# Side-chain swaps in a minibinder against dTMP kinase

Target, dTMP kinase: MNTRQEKPYAGTFIVFEGIDGAGKTTQANKAYEYLSGLKIPTILTCEPGGTQFGSNLRAWLKSDVQLTPRLQFLGMILDRLEHVNNVIRPQLLQGTVVLCDRFTWSTIAYQGALGLHRDIIDTMNRFATTDGCNVDPDLILLYDTELQIARERMKSDDRYEKMDDKFYTEVIKTYNQLGYYWDNCHVIDGGQTEDKVWETTKKWLDKILQLC

Starting minibinder: GRRRLSKSERKEMIKEFKELAEELADIILKIAKKKGGDDDDDDDDPDYASLRSVIRQQKENFKYMEKNEVVDPDVIEVEFRNLFKLLMLVFNR

In silico complex, binder last:
Amino acid sequence: MNTRQEKPYAGTFIVFEGIDGAGKTTQANKAYEYLSGLKIPTILTCEPGGTQFGSNLRAWLKSDVQLTPRLQFLGMILDRLEHVNNVIRPQLLQGTVVLCDRFTWSTIAYQGALGLHRDIIDTMNRFATTDGCNVDPDLILLYDTELQIARERMKSDDRYEKMDDKFYTEVIKTYNQLGYYWDNCHVIDGGQTEDKVWETTKKWLDKILQLC
Amino acid sequence: GRRRLSKSERKEMIKEFKELAEELADIILKIAKKKGGDDDDDDDDPDYASLRSVIRQQKENFKYMEKNEVVDPDVIEVEFRNLFKLLMLVFNR
């Protein structure tokens, strides 16, 4: 259940979360094709890299030096600020369905596992999402896939591929805690076939968008 | 839910915000110097001197907040918004 009495936009904000290899990107693409086929105004976007500015800034941060957890965190927050202000919020205000591959929970889970304090992450996420009307997800789909299955699906060029199992266990633990406490999160078994996972994804899309 | 922060937790939190702000400030200055295009002139550049002065004030604001245990998220967010505006100015040049 959303804790707010009234959201400040007509659009619907749907976020896809999970570890690398969990299947979320495939499902976000299927969601976009499905809703576009129904002629529902929809965009598909992602974080990081949802804007050219964010991509350029991250490239600058990587150009000279090993990224520290603080630099990675700053880059993610700046990317999100620009993405929310220039892509997500304008579309939500126009009534568009926004499908976003990763959002604030990714920063909580991944940067938290790198050692950043949760209260710092929460404060900076709020900063990035409230520089105008508040932007909160209406629905979060959390793709829960066993780590070994997810690793079999990971590409060799995935950003976190070389992180050990302890790191990913902490990321998964954080996602599970977030999903337990938030009423508008639905956990989806990502270990199933792509089509079976889609049946569940579609069910929740239809429900939040009142299509069934 | 979540418990309220203890005094020691508040002190640690504002210290970490200060350190994050210092790292952001250093990035802003590094970008401004690199975009200036001349390695030796930045210290005498009035625009760069003005930027350094603004950043010094922002760092002093966080020192004040640490000393006085100010951990209000709204105050912290305002200070970071000011730093991010400076970053946007130097990055987009």

All structures and binding outcomes here are computed predictions, not measurements.

Round 1. Glu23Tyr + Pro73Trp scores below the starting design in silico, so the start remains the incumbent. Glu23, in the binder's first helix, hydrogen-bonds to target Thr68 and lies against Arg70, while Pro73, in its third helix, only grazes target Thr123 and Arg126. The variant has no reliable modelled pose, so its contacts are unknown. Losing a carboxylate beside an arginine may be costly, but the bulky tryptophan could also be responsible.

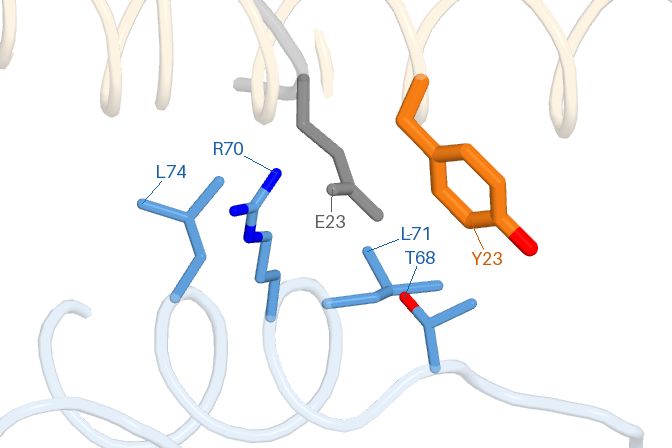
Glu23Tyr beside target Thr68, Arg70, Leu71 and Leu74, with the old side chain in gray, the new one in orange and target residues in blue. Dashes in these pictures mark polar contacts in a single prediction; a bond that most other predictions lack is treated as absent in the text.

Round 2. With Glu23Asn + Lys35Phe, predicted affinity is lower than the incumbent's. Binder Lys35, in the first helix, has no steady contact with the target to lose. Asparagine can hydrogen-bond, but it is shorter than Glu23 and uncharged, so it may suit target Thr68 and Arg70 less well. The pose is too uncertain to check this or to separate the swaps.

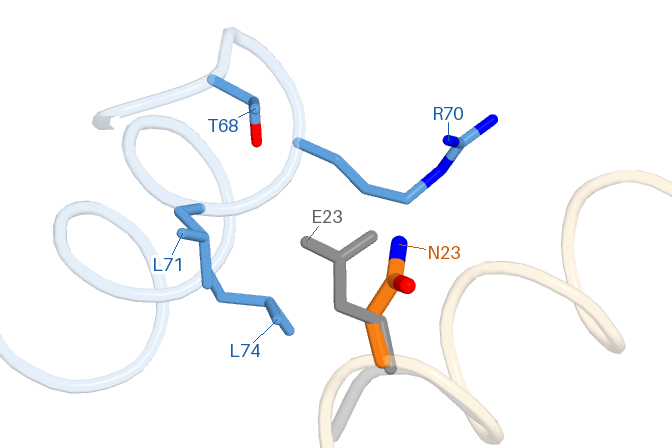
Glu23Asn with target Thr68, Arg70, Leu71 and Leu74.

Round 3. Arg81Tyr underperforms the incumbent in silico by a wide margin. Arg81, in the binder's third helix, rests on target Phe127 and forms a salt bridge with Asp131. Tyrosine could in principle pack against a phenyl ring, but it cannot supply the charge. No dependable pose emerges, yet this lone swap ties the loss to position 81 and suggests that arginine's charge and reach matter.

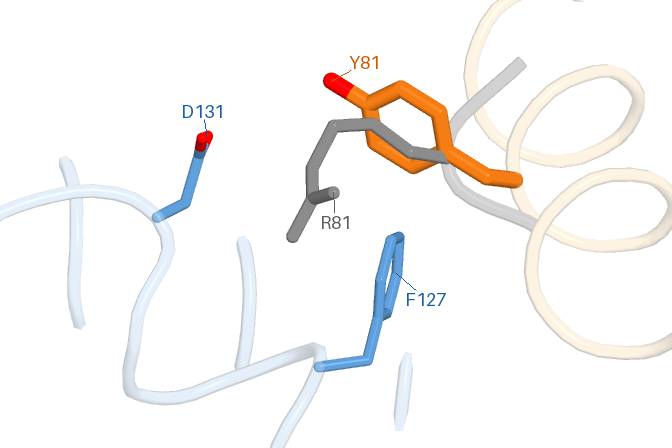
Arg81Tyr near target Phe127 and Asp131.

Round 4. Leu24Met + Lys30Arg scores below the incumbent in silico. In the binder's first helix, Leu24 packs against target Leu74 and Lys30 pairs with target Asp64. Both swaps are conservative, keeping hydrophobicity and positive charge respectively. The variant cannot be placed with confidence, and the contacts offer no explanation for the drop.

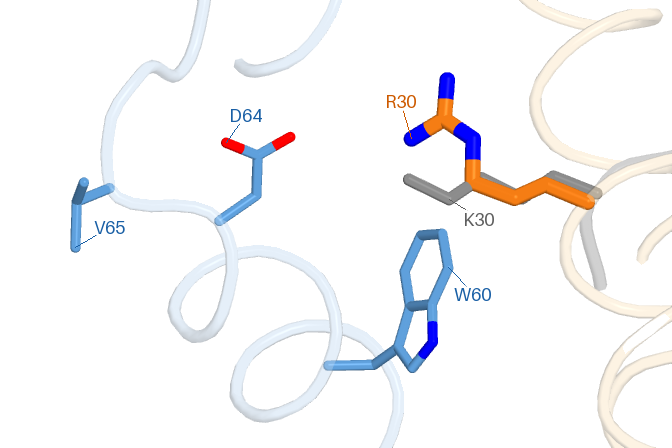
Lys30Arg with target Trp60, Asp64 and Val65.

Round 5. Predicted affinity is much lower for Glu23Trp + Lys34Arg. Binder Lys34 forms a salt bridge with target Asp64, which arginine could in principle keep, whereas tryptophan puts a large neutral ring where Glu23 meets target Thr68 and Arg70. The pose is again unresolved. Tyrosine, asparagine and tryptophan at 23 all remove the acid and all appear in weaker-scoring designs, though each comes with a second swap.

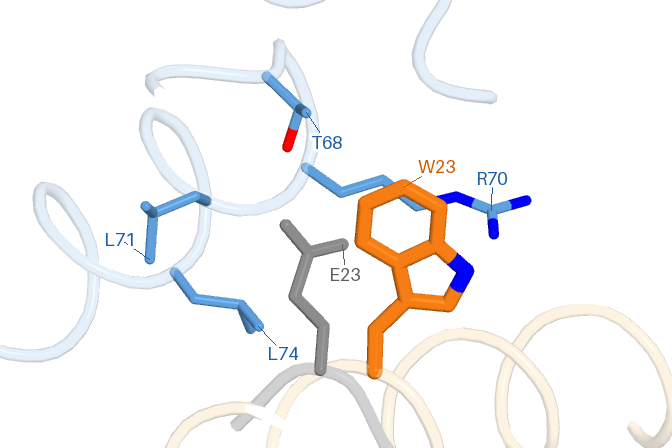
Glu23Trp beside target Thr68, Arg70, Leu71 and Leu74.

Round 6. Met13Tyr + Glu16Lys underperforms the incumbent in silico. Early in the binder's first helix, Met13 lies against target Asp119 and Glu16 against Ile120. A rigid ring may fit poorly at 13, or the charge reversal at 16 may be unwelcome near target Arg70. Without a trustworthy pose, both ideas remain conjecture.

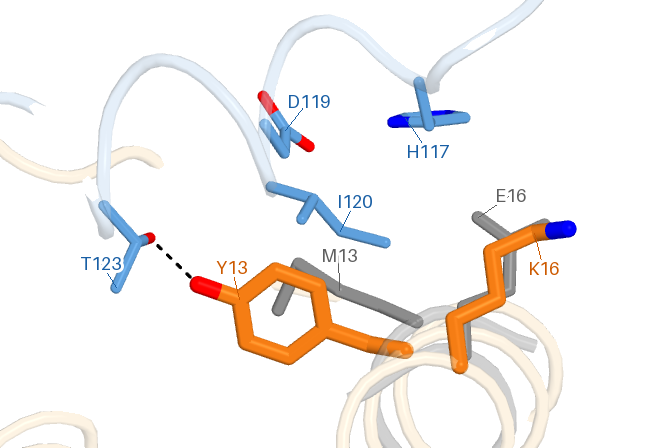
Met13Tyr and Glu16Lys with target His117, Asp119, Ile120 and Thr123.

Round 7. For Lys30Gln + Lys34Met, predicted affinity is lower. Both binder lysines form salt bridges with target Asp64 in the incumbent, and neither replacement carries a charge. Lost electrostatic attraction is a plausible cause, although the variant has no settled pose, and designs that keep the charge by using arginine also fall behind.

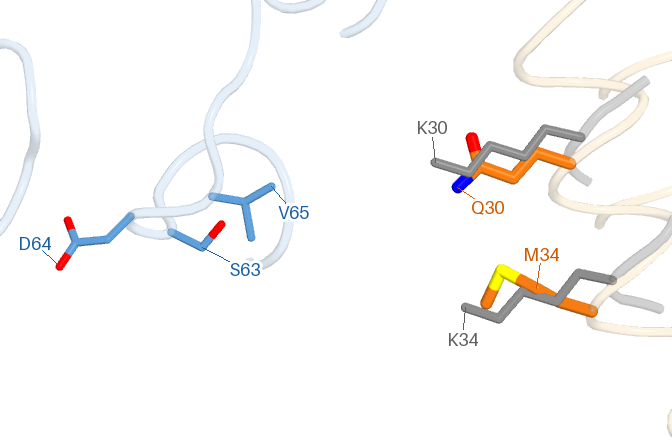
Lys34Met and Lys30Gln near target Ser63, Asp64 and Val65.

Round 8. Arg81Ile + Leu87Thr scores far below the incumbent in silico. Isoleucine cannot reproduce binder Arg81's salt bridge to target Asp131, and threonine is smaller and more polar than Leu87, which packs against target Leu78. Both newcomers are also β-branched, which tends to disfavor a helix. The new contacts are uncertain and the blame cannot be divided, but the result agrees with round 3 on the value of Arg81.

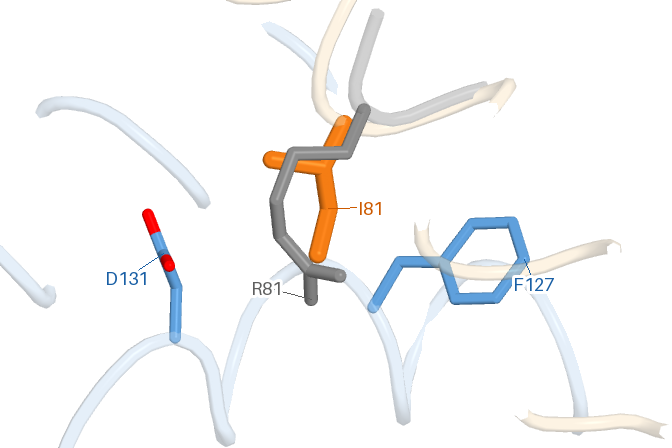
Arg81Ile with target Phe127 and Asp131.

Round 9. Glu16His + Phe91Tyr has much lower predicted affinity than the incumbent. Phe91, at the end of the binder's third helix, nestles among target Phe53, Asn56, Leu57 and Trp60. A hydroxyl may be hard to accommodate in this mostly nonpolar patch, while histidine removes the acid that lies against target Ile120. No convincing pose is available to distinguish these possibilities.

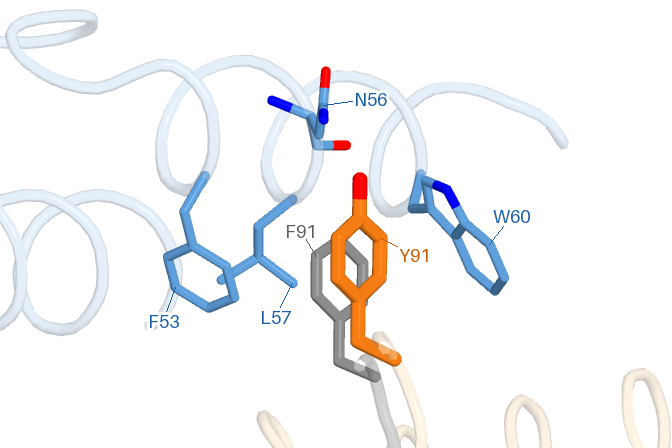
Phe91Tyr, laid onto the earlier design's pose, with target Phe53, Asn56, Leu57 and Trp60.

Round 10. Met13Leu outperforms the incumbent in silico and takes its place. Where binder Met13 packs against only target Asp119, Leu13 also reaches His117 and Ile120, and the complex now has a well-defined pose. The gain belongs to this swap alone. A compact, branched aliphatic side chain appears to fit here better than flexible methionine, and perhaps better than the tyrosine of round 6.

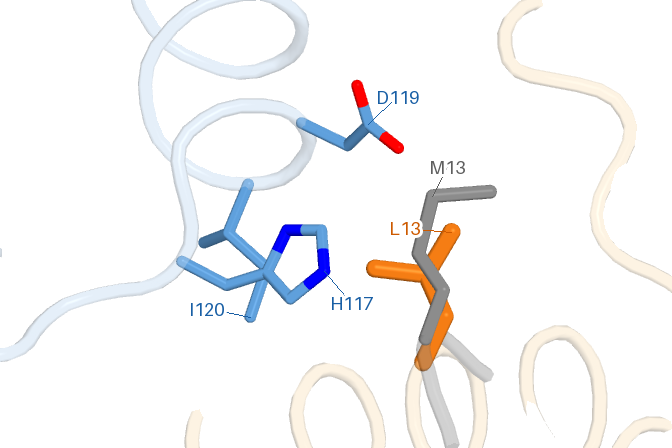
Met13Leu with target His117, Asp119 and Ile120.

Round 11. Glu77Asp + Phe91Met scores below the new incumbent in silico. Glu77, in the binder's third helix, forms a salt bridge with target Arg126 and packs against it and Phe127. The shorter Asp77 merely brushes Phe127, and binder Asp74 loses its own salt bridge to Arg126. Met91 keeps target Phe53, Asn56 and Leu57 but gives up Trp60. Contacts thin out at both sites, so either could contribute.

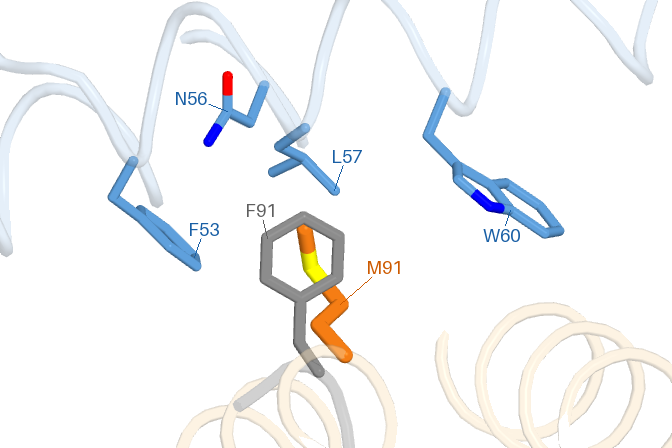
Phe91Met, from the paired swap, with target Phe53, Asn56, Leu57 and Trp60.

Round 12. Phe91Met alone leaves predicted affinity about level, and the incumbent stays. Binder Met91 holds on to target Phe53 but loses Asn56, Leu57 and Trp60, a retreat that the outcome does not reflect. The position evidently tolerates another sizeable nonpolar side chain. By inference, the drop in round 11 comes from Glu77Asp in that design, or from the combination.

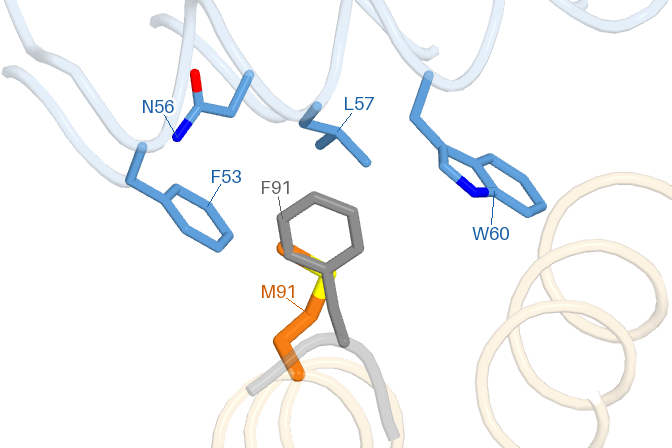
Phe91Met by itself, with target Phe53, Asn56, Leu57 and Trp60.

Round 13. Predicted affinity is higher with Phe17Tyr + Ile27Ala, and both swaps join Leu13 in the incumbent. In the binder's first helix, Tyr17 keeps the old ring's packing on target Ile120 and Thr123, adds Met124, and hydrogen-bonds to Thr123. Ala27 only skims target Leu71, where isoleucine packs on Trp60, Leu61 and Leu71. Elsewhere, binder Leu20 gains Ile120 and Glu23 recovers its hydrogen bond to Thr68, while Arg81 stops packing on Asp131. The hydroxyl may help, or the smaller residue may let the helix settle differently; neither swap is tested alone.

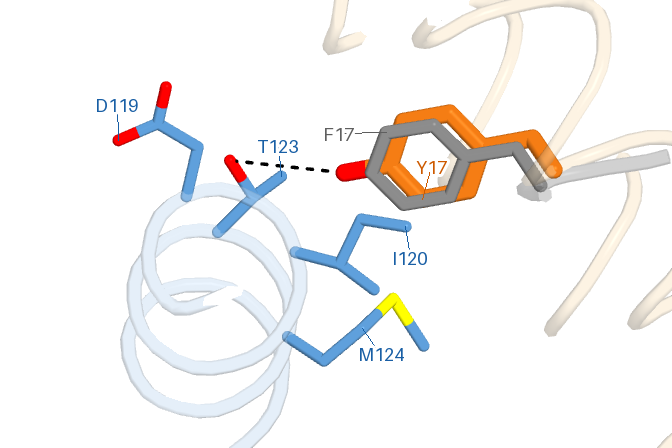
Phe17Tyr with target Asp119, Ile120, Thr123 and Met124.

Round 14. Glu16Asp + Glu77Asp underperforms the incumbent in silico. Both swaps keep the charge and shorten the side chain. Binder Asp16 still meets target Ile120, but Asp77 loses the Arg126 salt bridge and scarcely reaches Phe127. Binder Tyr17 also slips off Met124, and Leu20 off Ile120. The looser packing may explain the loss, though it cannot be assigned to either swap.

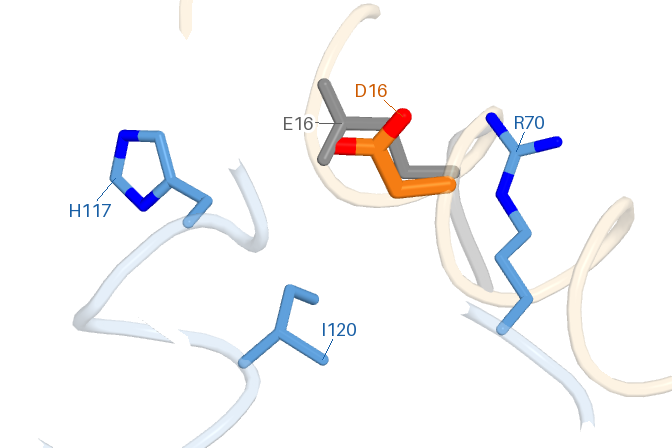
Glu16Asp with target Arg70, His117 and Ile120.

Round 15. Leu5His + Phe84Met has lower predicted affinity than the incumbent. His5, in a loop near the binder's N-terminus, gains a hydrogen bond to target Asp119, which leucine only grazes. In the third helix, Met84 keeps Phe84's contacts with target Leu78 and Phe127 but loses Ile77, and binder Tyr17 loses Met124. A peripheral hydrogen bond may be poor compensation for a broad ring in the hydrophobic center, although the swaps are not separated.

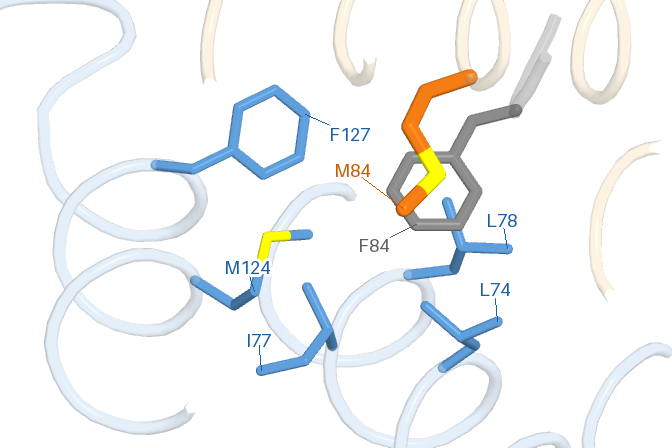
Phe84Met among target Leu74, Ile77, Leu78, Met124 and Phe127.

Round 16. Tyr64Phe + Glu77Asp scores above the incumbent in silico, and both swaps are kept. Binder position 64, in the second helix, has no steady target contact before or after. Asp77 gives up the salt bridge to target Arg126 but this time packs on Phe127. Binder Ile76 gains Phe127 as Phe84 loses it, and Arg81 trades packing on that residue for a hydrogen bond to its backbone and renewed packing on Asp131. Since Glu77Asp also appears in the losses of rounds 11 and 14, its effect seems to depend on context. Phe64 may act through the binder's own fold, but the contacts do not establish this.

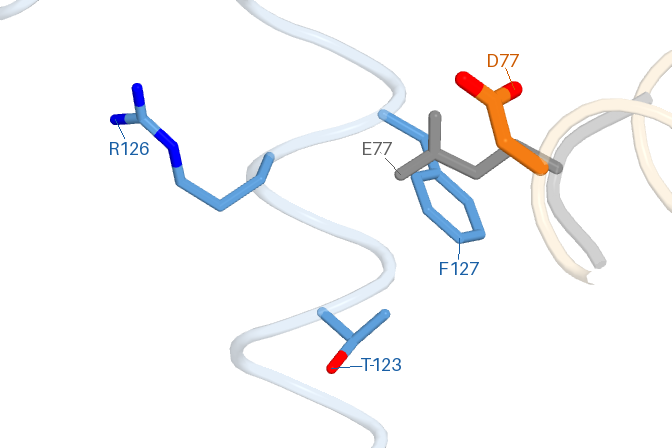
Glu77Asp with target Thr123, Arg126 and Phe127.

The best design carries Met13Leu + Phe17Tyr + Ile27Ala + Tyr64Phe + Glu77Asp. It has a confidently modelled interface and a much higher predicted affinity than the start.

Final sequence: GRRRLSKSERKELIKEYKELAEELADAILKIAKKKGGDDDDDDDDPDYASLRSVIRQQKENFKFMEKNEVVDPDVIDVEFRNLFKLLMLVFNR

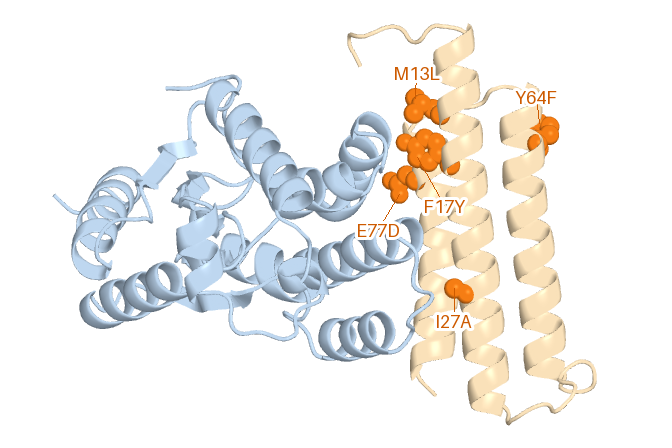
The whole final complex, with the target in pale blue, the binder in pale orange and the side chains that differ from the start as orange spheres.

The predictions favor a binder whose first and third helices cover the target's hydrophobic helical face. Binder Leu20, Leu24, Phe80 and Phe84 gather around target Leu74, while Leu87 and Met88 cover Leu78. Position 91 takes phenylalanine or methionine against target Phe53. Toward target Ile120, leucine is favored at 13, the only gain traced to a single swap. Tyr17 against Ile120 and Met124 is favored together with a small residue at 27, although its hydrogen bond to Thr123 does not persist in the final model.

Around that core, the predictions favor arginine at binder position 81, for target Asp131 and the Phe127 backbone, and glutamates at 16, 19 and 23 around target Arg70, with Glu23 also bonding to Thr68. Aspartate at 77 comes out ahead only alongside Phe64. The clearest thing to avoid is replacing Arg81 with an uncharged residue. On the weaker evidence of paired swaps, the predictions also disfavor replacing Glu16 or Glu23, neutralizing Lys30 and Lys34, trading Phe84 for methionine, and adding a hydroxyl at 87 or 91.